Nanobody variants against an O-methyltransferase

The target is an O-methyltransferase, with this sequence: MTPGGEHLDPAATWDAVDAYFAPLVGEDDVLAAASARARAAGLPEIQVSPAQGRLLQLLALATGARRVLEVGTLGGYSTIWLARALPPDGVLVTCEIDAAHAAVARESLAEAGLAGVADVVLGPAANTLRRLVDEGVEPFDLVFVDADKPSNPVYLDLAVRLSRPGTLVVVDNTVRGGAVADAESTDPNVLGVRDMVDRIVADPRLDATAVQTVGSKGYDGFVLARVR

The starting nanobody, numbered sequentially along its chain: QLQLVESGGGLVQAGGSLRLSCTASGSARIMGWFRQGPGKEREFVAVIVIEDGATYYVDSVKGRFTISRDNAKNTLYLQMNSLKSEDTAVYYCAALGTKRQYTRYWGKGTRVTVSS

This is the structural model for those sequences.
Amino acid sequence: MTPGGEHLDPAATWDAVDAYFAPLVGEDDVLAAASARARAAGLPEIQVSPAQGRLLQLLALATGARRVLEVGTLGGYSTIWLARALPPDGVLVTCEIDAAHAAVARESLAEAGLAGVADVVLGPAANTLRRLVDEGVEPFDLVFVDADKPSNPVYLDLAVRLSRPGTLVVVDNTVRGGAVADAESTDPNVLGVRDMVDRIVADPRLDATAVQTVGSKGYDGFVLARVR
Amino acid sequence: QLQLVESGGGLVQAGGSLRLSCTASGSARIMGWFRQGPGKEREFVAVIVIEDGATYYVDSVKGRFTISRDNAKNTLYLQMNSLKSEDTAVYYCAALGTKRQYTRYWGKGTRVTVSS
């Protein structure tokens, strides 16, 4: 509550603040077109906000990331932000189970000039990640987990196995509007996140924190972990 | 190590054609062509996804360039028709390898000069 003043609707305030910062975030026409293509193809509109996409890009740049793993491509919106951070010899591997989503993402990546940078791998993400572990691929520098939440404990374990000391792991949608704090929840999404958090707390390989976020996409947040 | 060897570059008049070739020493998930013009950054030209054969092009070459692959020879081609002076660049073959070599590899490049 603002002292001595009128109460502002929090959601309207969050929208206004996101709009104020939009020029700083700098979403361009290519990124906007990716969102429009996904919408026109009937994909759910659950991609990260422009500010969240920029944050991912800045994390990739700040860590000097050359190899990025993404779990959950959807229409490729966050994929573009991440891939744009990579050097010319960099690679982004992104997992998508839905063939129609993968096709939309590949079209948007081509329009962005990133078709040779980002590899959209069709199939269940756990299977893809296990295969990468078995094949002994070079470790990733940054991992972004943004898929089905009940599988988060599995995705986290595989992400760490595909990592090296210093790898940054970002797990989206972990606050769940505050529901993550409800010890009585039976929601599989909440249970998956809580299970993952318990594993992180117990894991000596990880330094982690959680960040709550508000904005045009509502109240949520992410877990940020660094592999020792 | 995945090795990529390009050939087929040269000097050509505007409106002409060239065919670039790239032979790969191993398996790839994606193969394609990039180019770097004078004073410009390296840019995407065309790619082919090996798994399903899907192709993608930068808008400026659509309808003029065709990417294709000879699976038996593990060779990638770029047919370049109706060439313009703006197409002058060093063309690089690129590939995303497989298994332990799941990273991006580059050829040494082949120069294409389009005279006006």
């Amino acid at each position: 509550m603002t002292p001595g003043g009128e109460h502002l609707d929090p959601a309207a305030t969050w929208d206004a603040v996101d709009a104020y910062f939009a020029p700083l975030v700098g979403e361009d026409d290519v990124l906007a077109a990716a969102s429009a293509r996904a919408r026109a193809a009937g994909l759910p509109e659950i991609q990260v906000s422009p500010a969240q996409g920029r944050l991912l890009q800045l994390l990739a740049l700040a860590t000097g990331a050359r190899r990025v793993l993404e779990v959950g491509t959807l229409g490729g919106y966050s994929t573009i932000w991440l891939a744009r951070a990579l050097p010319p010899d960099g690679v982004l591997v992104t997992c998508e189970i839905d063939a129609a989503h993968a096709a939309v993402a590949r079209e948007s990546l081509a329009e962005a000039g990133l078709a040779g940078v980002a590899d959209v791998v069709l199939g269940p993400a756990a299977n893809t990640l296990r295969r990468l572990v078995d094949e002994g691929v070079e470790p990733f520098d940054l991992v972004f987990v943004d898929a089905d939440k009940p599988s988060n404990p599995v995705y986290l374990d595989l992400a760490v196995r595909l990592s090296r000391p210093g790898t940054l792991v970002v797990v989206d949608n972990t606050v769940r509007g505050g529901a993550v704090a409800d010890a009585e929840s039976t929601d599989p999404n909440v249970l998956g996140v809580r299970d993952m958090v318990d594993r992180i707390v117990a894991d000596p390989r990880l330094d982690a924190t959680a960040v709550q976020t508000v904005g045009s996409k509502g109240y949520d947040g992410f877990v940020l972990a660094r592999v020792r | 190590q995945l090795q990529l060897v390009e050939s087929g570059g040269g000097l050509v008049q505007a409106g002409g054609s060239l065919r670039l070739s790239c032979t790969a020493s191993g398996s790839a998930r994606i193969m394609g062509w990039f180019r770097q013009g004078p004073g410009k950054e390296r840019e995407f030209v065309a790619v082919i996804v090996i798994e399903d054969g899907a192709t993608y092009y930068v808008d400026s070459v659509k309808g003029r360039f065709t990417i294709s692959r000879d699976n038996a020879k593990n060779t990638l081609y770029l047919q370049m028709n109706s060439l313009k002076s703006e197409d002058t660049a060093v063309y690089y073959c690129a590939a995303l390898g497989t298994k332990r070599q799941y990273t991006r590899y580059w050829g040494k490049g082949t120069r294409v000069t389009v005279s006006s």

All structures and binding effects described here are computed predictions, and none has been measured in an experiment.

Problem 1. Is the predicted effect of the binder mutations I30W/T103W on affinity positive, negative, or null?

Solution. Strongly negative. Binder I30 rests against target D119, while T103 only grazes target R67 and D89. With two tryptophans, the binder cannot be placed reliably. Their bulk may be hard to accommodate, but neither can be blamed alone. The starting nanobody remains the parent sequence, the best design so far and the basis for the next.

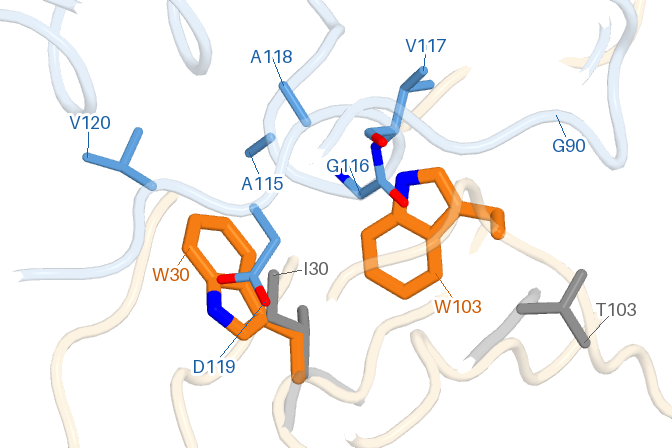
I30W/T103W overlaid on the parent pose near target G90 and A115 to V120, with old side chains gray, new ones orange and target residues blue. Only one of the repeated predictions is pictured each time, with dashes for its possible hydrogen bonds; a bond that most other predictions lack is treated as absent in the text.

Problem 2. True or false: relative to the parent sequence, V49I is predicted to favor binding.

Solution. False; it is predicted to disfavor binding. Binder V49 has no consistent partner, and the larger isoleucine only brushes target R106. That small difference does not explain the loss. The parent sequence stays.

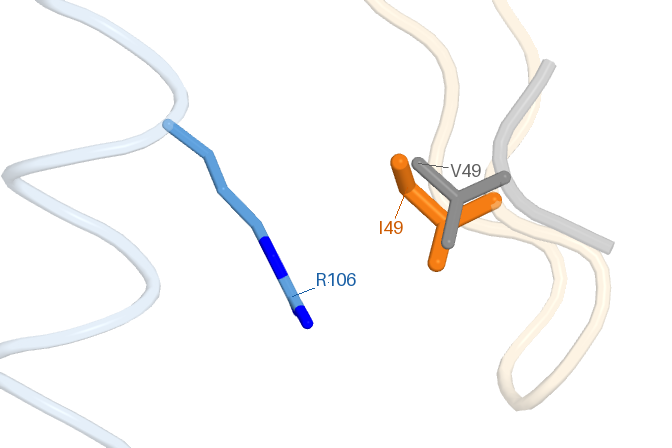
V49I beside target R106.

Problem 3. Would the R104D variant be expected to bind less well than the parent sequence?

Solution. Yes, far less well. Binder R104 hydrogen-bonds to the target backbone at P88 and G116 and lies against V117. With aspartate, no dependable binding mode emerges, plausibly because its short, negative side chain cannot donate hydrogen bonds to backbone carbonyls and covers little of the surface. The mutation is dropped.

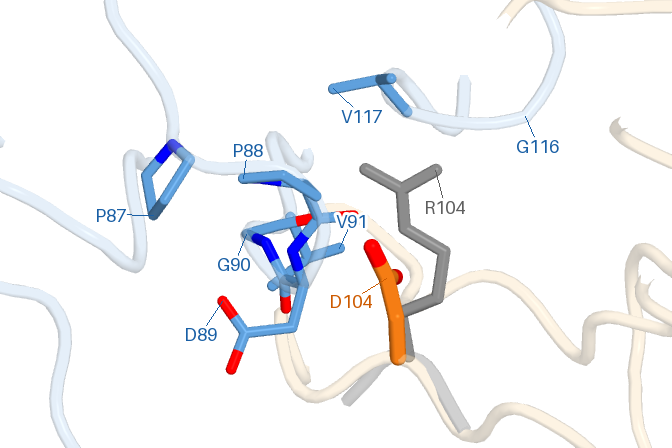
R104D overlaid on the parent pose near target P88, G116 and V117.

Problem 4. Is the modelled effect of R100K/Y102W on affinity positive, negative, or null?

Solution. Negative. Binder R100 leans on target G136, whereas lysine just reaches V137. Binder Y102 nestles against target V93, L132 and V137 and hydrogen-bonds to D119. Tryptophan keeps that packing and a backbone hydrogen bond to target R67, and adds V121, but bonds to E135 instead of D119. Losing the D119 bond may be costly, though the two mutations are not separated here. The parent sequence is unchanged.

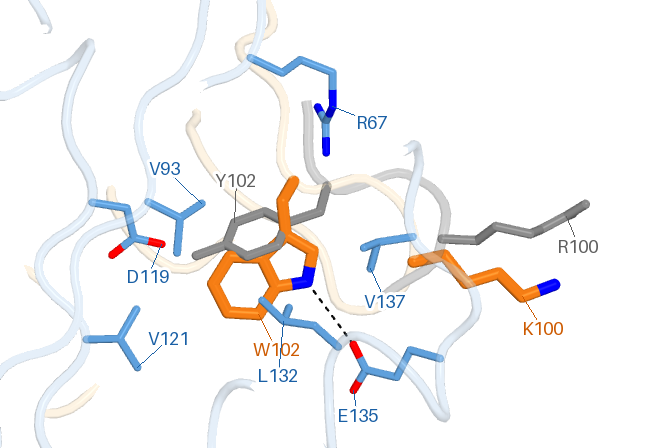
R100K/Y102W among target V93, D119, V121, L132, E135 and V137.

Problem 5. True or false: relative to the parent sequence, V49I/R100K is predicted to favor binding.

Solution. True. Binder I49 lightly touches target R106, and K100 replaces arginine's packing on target G136 with glancing contacts to E135 and G136. Since V49I alone fares worse, the gain points to R100K, at least alongside I49, although these faint contacts do not explain it. Both mutations enter the parent sequence.

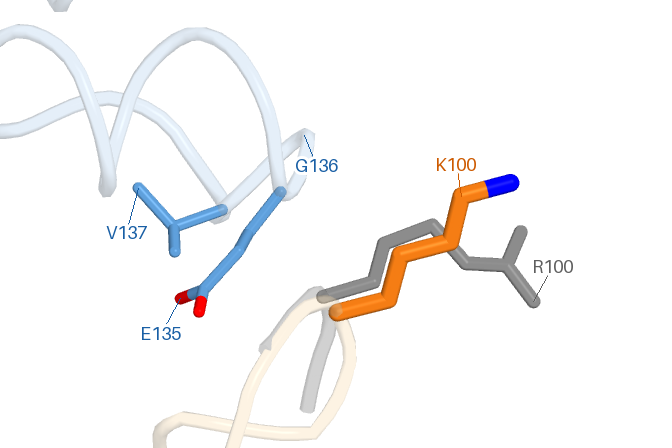
R100K near target E135, G136 and V137.

Problem 6. Would the V47A/Y102A variant be expected to bind less well than the parent sequence?

Solution. Yes, much less well. Binder V47 covers target A115, and Y102 links the target's hydrophobic V93, L132 and V137 patch with D119. The double mutant has no convincing docked position. Alanines probably leave these surfaces unfilled, though each mutation's share is unknown. Neither is kept.

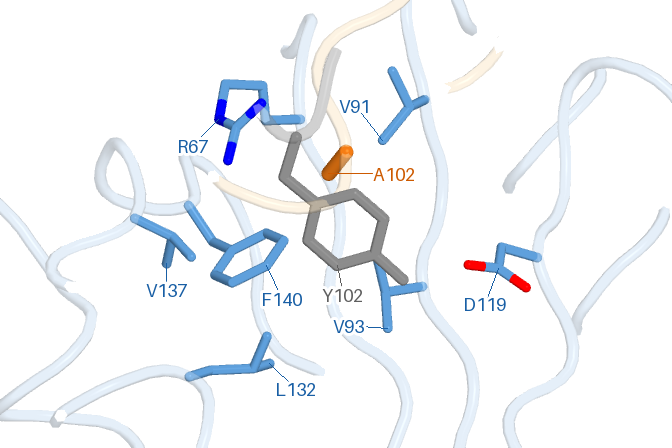
Y102A facing target V93, D119, L132 and V137.

Problem 7. Is the predicted effect of V47H on affinity positive, negative, or null?

Solution. Negative, by a wide margin. Binder V47 makes a nonpolar contact with target A115, and with histidine the complex becomes uncertain. A larger, more polar ring likely fits poorly against that alanine. Valine stays.

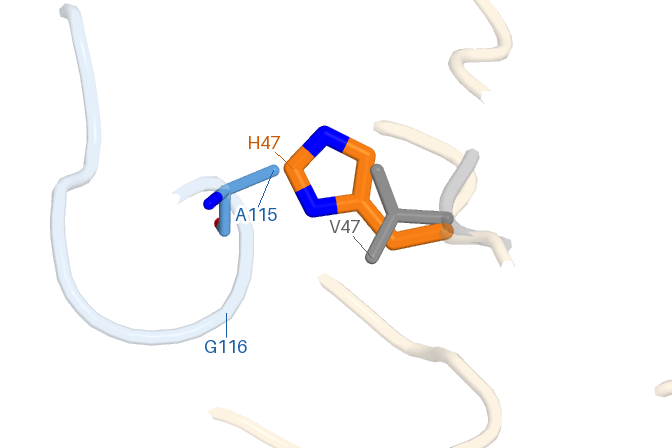
V47H beside target A115 and G116.

Problem 8. True or false: relative to the parent sequence, E51F is predicted to favor binding.

Solution. False; predicted binding falls sharply. Binder E51 has no persistent target contact in the parent sequence, yet the phenylalanine variant cannot be positioned with confidence. The contacts offer no explanation, and glutamate is retained.

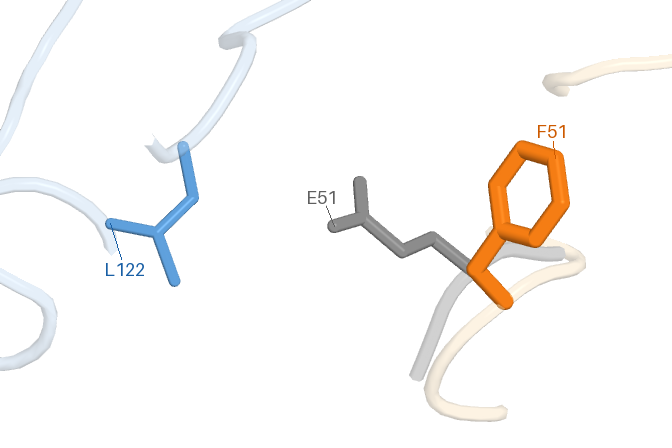
E51F near target L122.

Problem 9. Would the I49L/Y56I variant be expected to bind less well than the parent sequence?

Solution. Yes, far less well. Binder Y56 lies across R106, E107 and A110 on a target helix, and I49 skims the same R106. The variant yields no trustworthy pose. Losing the broad aromatic ring may matter, but I49L could contribute too. Both are discarded.

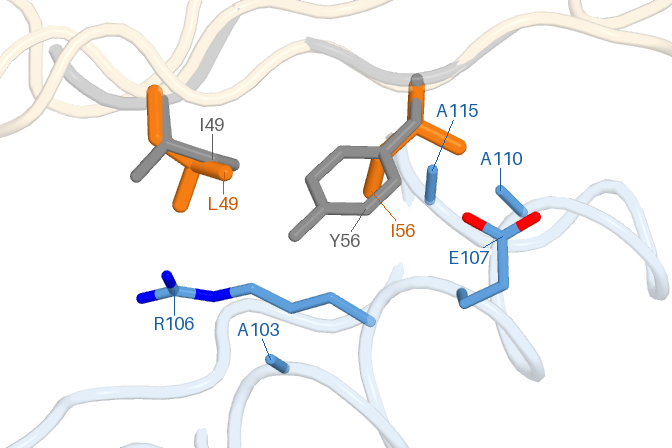
I49L/Y56I overlaid on the parent pose near target R106, E107 and A110.

Problem 10. Is the computed effect of K99G on affinity positive, negative, or null?

Solution. Positive. Binder K99 packs against target E135, while glycine only grazes E135 and V137. Meanwhile binder Y102 gains packing against target D119. Removing the side chain may let the loop settle more favorably. K99G joins the parent sequence.

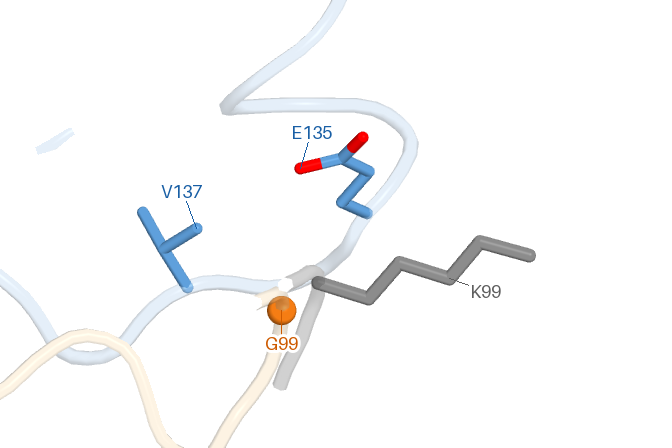
K99G beside target E135 and V137.

Problem 11. True or false: relative to the parent sequence, R29V/G99L is predicted to favor binding.

Solution. False; it is predicted to disfavor binding greatly. Binder R29 presses against target D119 and forms a salt bridge with it, despite the like charge of target R131 nearby. Binder G99 sits lightly by target E135 and V137. The variant has no reliable placement. Valine cannot form the bridge, and leucine may crowd the loop; either could be responsible. The parent sequence stands.

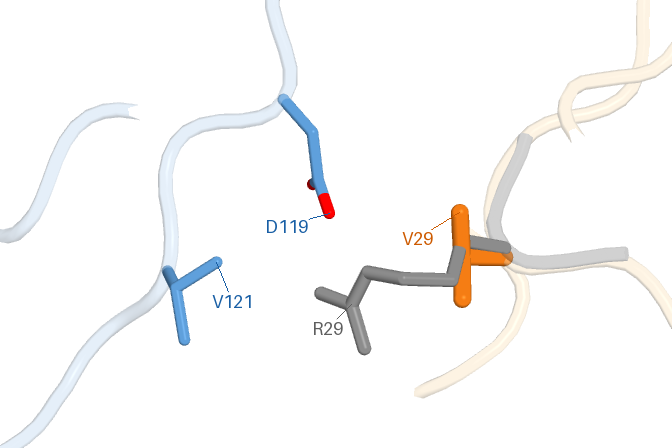
R29V near target D119 and V121.

Problem 12. Would the R104F variant be expected to bind less well than the parent sequence?

Solution. No, it is expected to bind better. In this parent sequence, binder R104 hydrogen-bonds to the target backbone at P87, P88 and G90. Phenylalanine gives up those bonds and lies on target V91, G116 and V117, a nonpolar surface that plausibly suits its ring. Elsewhere, binder R29 and I49 gain packing on target V121 and R106, respectively, and binder K62 forms a salt bridge with target E111. Binder L96 and Y102 lose their respective packing on target V91 and D119. R104F is carried forward.

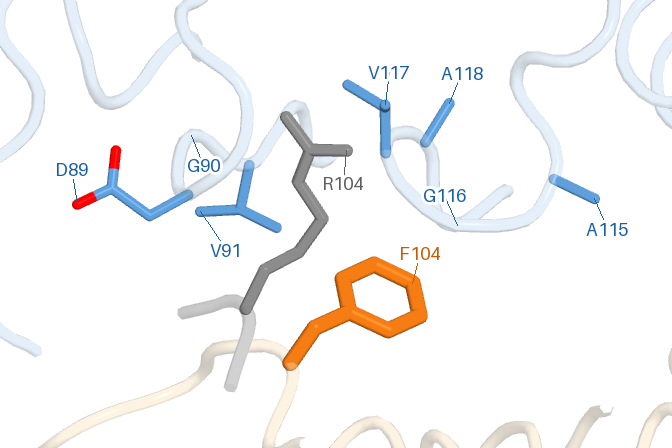
R104F among target G90, V91, G116 and V117.

Problem 13. Is the predicted effect of Y56R on affinity positive, negative, or null?

Solution. Negative. Arginine keeps tyrosine's contacts with target E107 and A110 but loses R106, perhaps through charge repulsion or loss of the ring. Binder R29 also stops packing against target D119 and V121. Tyrosine stays.

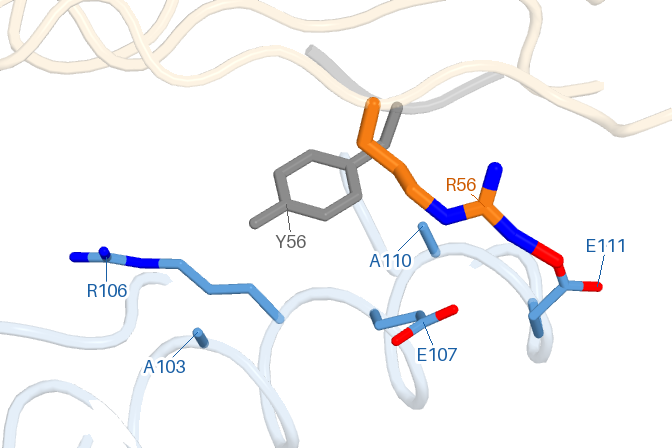
Y56R beside target R106, E107 and A110.

Problem 14. True or false: relative to the parent sequence, R29S is predicted to favor binding.

Solution. False; modelled binding weakens. Binder R29 lies along target D119 and V121 and pairs its charge with D119, which serine scarcely reaches. Arginine's length and charge seem to outweigh its closeness to the positive target R106. The mutation is not kept.

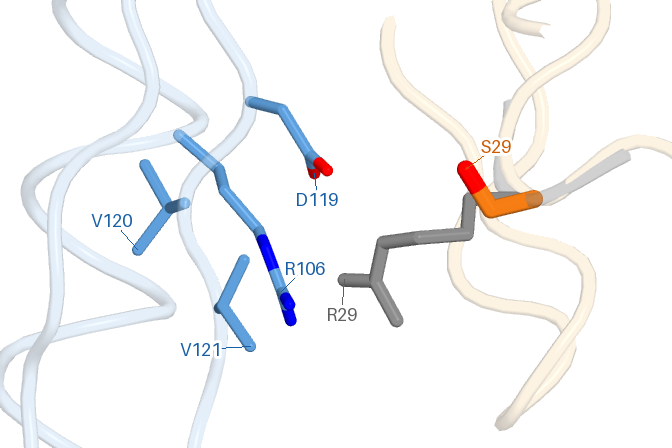
R29S near target R106, D119 and V121.

Problem 15. Would the Y56Q/K100H variant be expected to bind less well than the parent sequence?

Solution. Yes, much less well. Glutamine retains target R106 but loses E107 and A110. Binder K100 shares a backbone-to-backbone hydrogen bond with target E138, whereas histidine merely brushes E135 and E138. Binder R29 also loses its packing on target D119 and V121, although binder T103 gains a hydrogen bond to the backbone of target D89. Either mutation could drive the decline, and neither is kept.

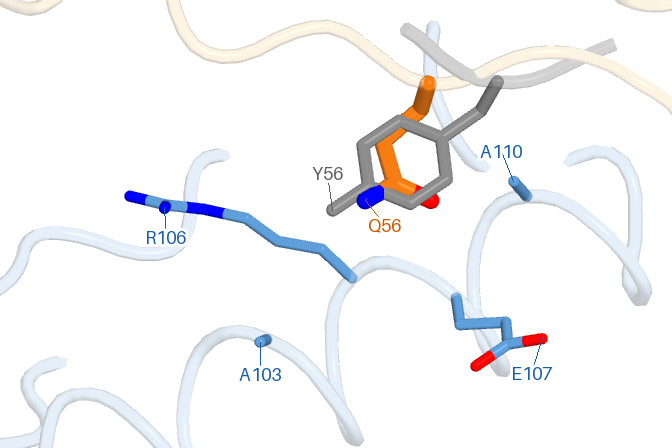
Y56Q beside target R106, E107 and A110.

The best design overall is that of Problem 12, carrying V49I/K99G/R100K/R104F, and it is predicted to bind far better than the start, with a confidently modelled interface.

Its sequence: QLQLVESGGGLVQAGGSLRLSCTASGSARIMGWFRQGPGKEREFVAVIIIEDGATYYVDSVKGRFTISRDNAKNTLYLQMNSLKSEDTAVYYCAALGTGKQYTFYWGKGTRVTVSS

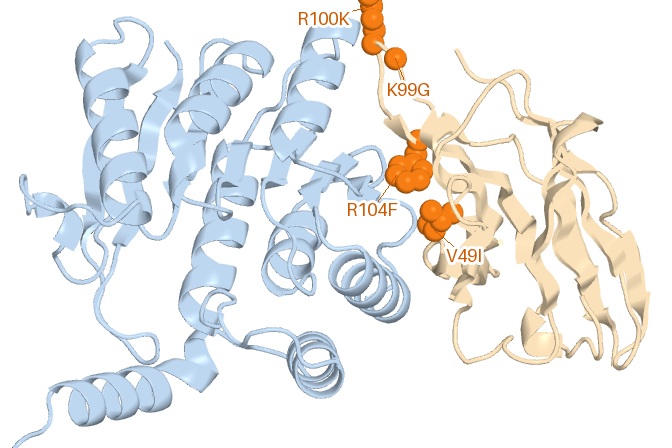
The final complex, with the target pale blue, the binder pale orange and the side chains that differ from the start as orange spheres.

Against this target, the predictions favor aromatic side chains at three binder positions. Y102 covers target V93, L132 and V137 while hydrogen-bonding to D119, F104 covers target V91, G116 and V117, and Y56 spans the target helix at R106, E107 and A110. They also favor the long, positive binder R29 opposite target D119 and the compact, nonpolar binder V47 against target A115. In the final model, binder E51 and D52 form salt bridges with target R106, and binder K62 with target E111.

Near target E135 to E138, the predictions prefer glycine at binder position 99 and lysine at 100, the latter together with I49. They disfavor aspartate at 104, histidine at 47, phenylalanine at 51 and paired tryptophans at 30 and 103. Every design replacing binder R29, Y56 or Y102 also fares worse, though Y102 is never changed alone.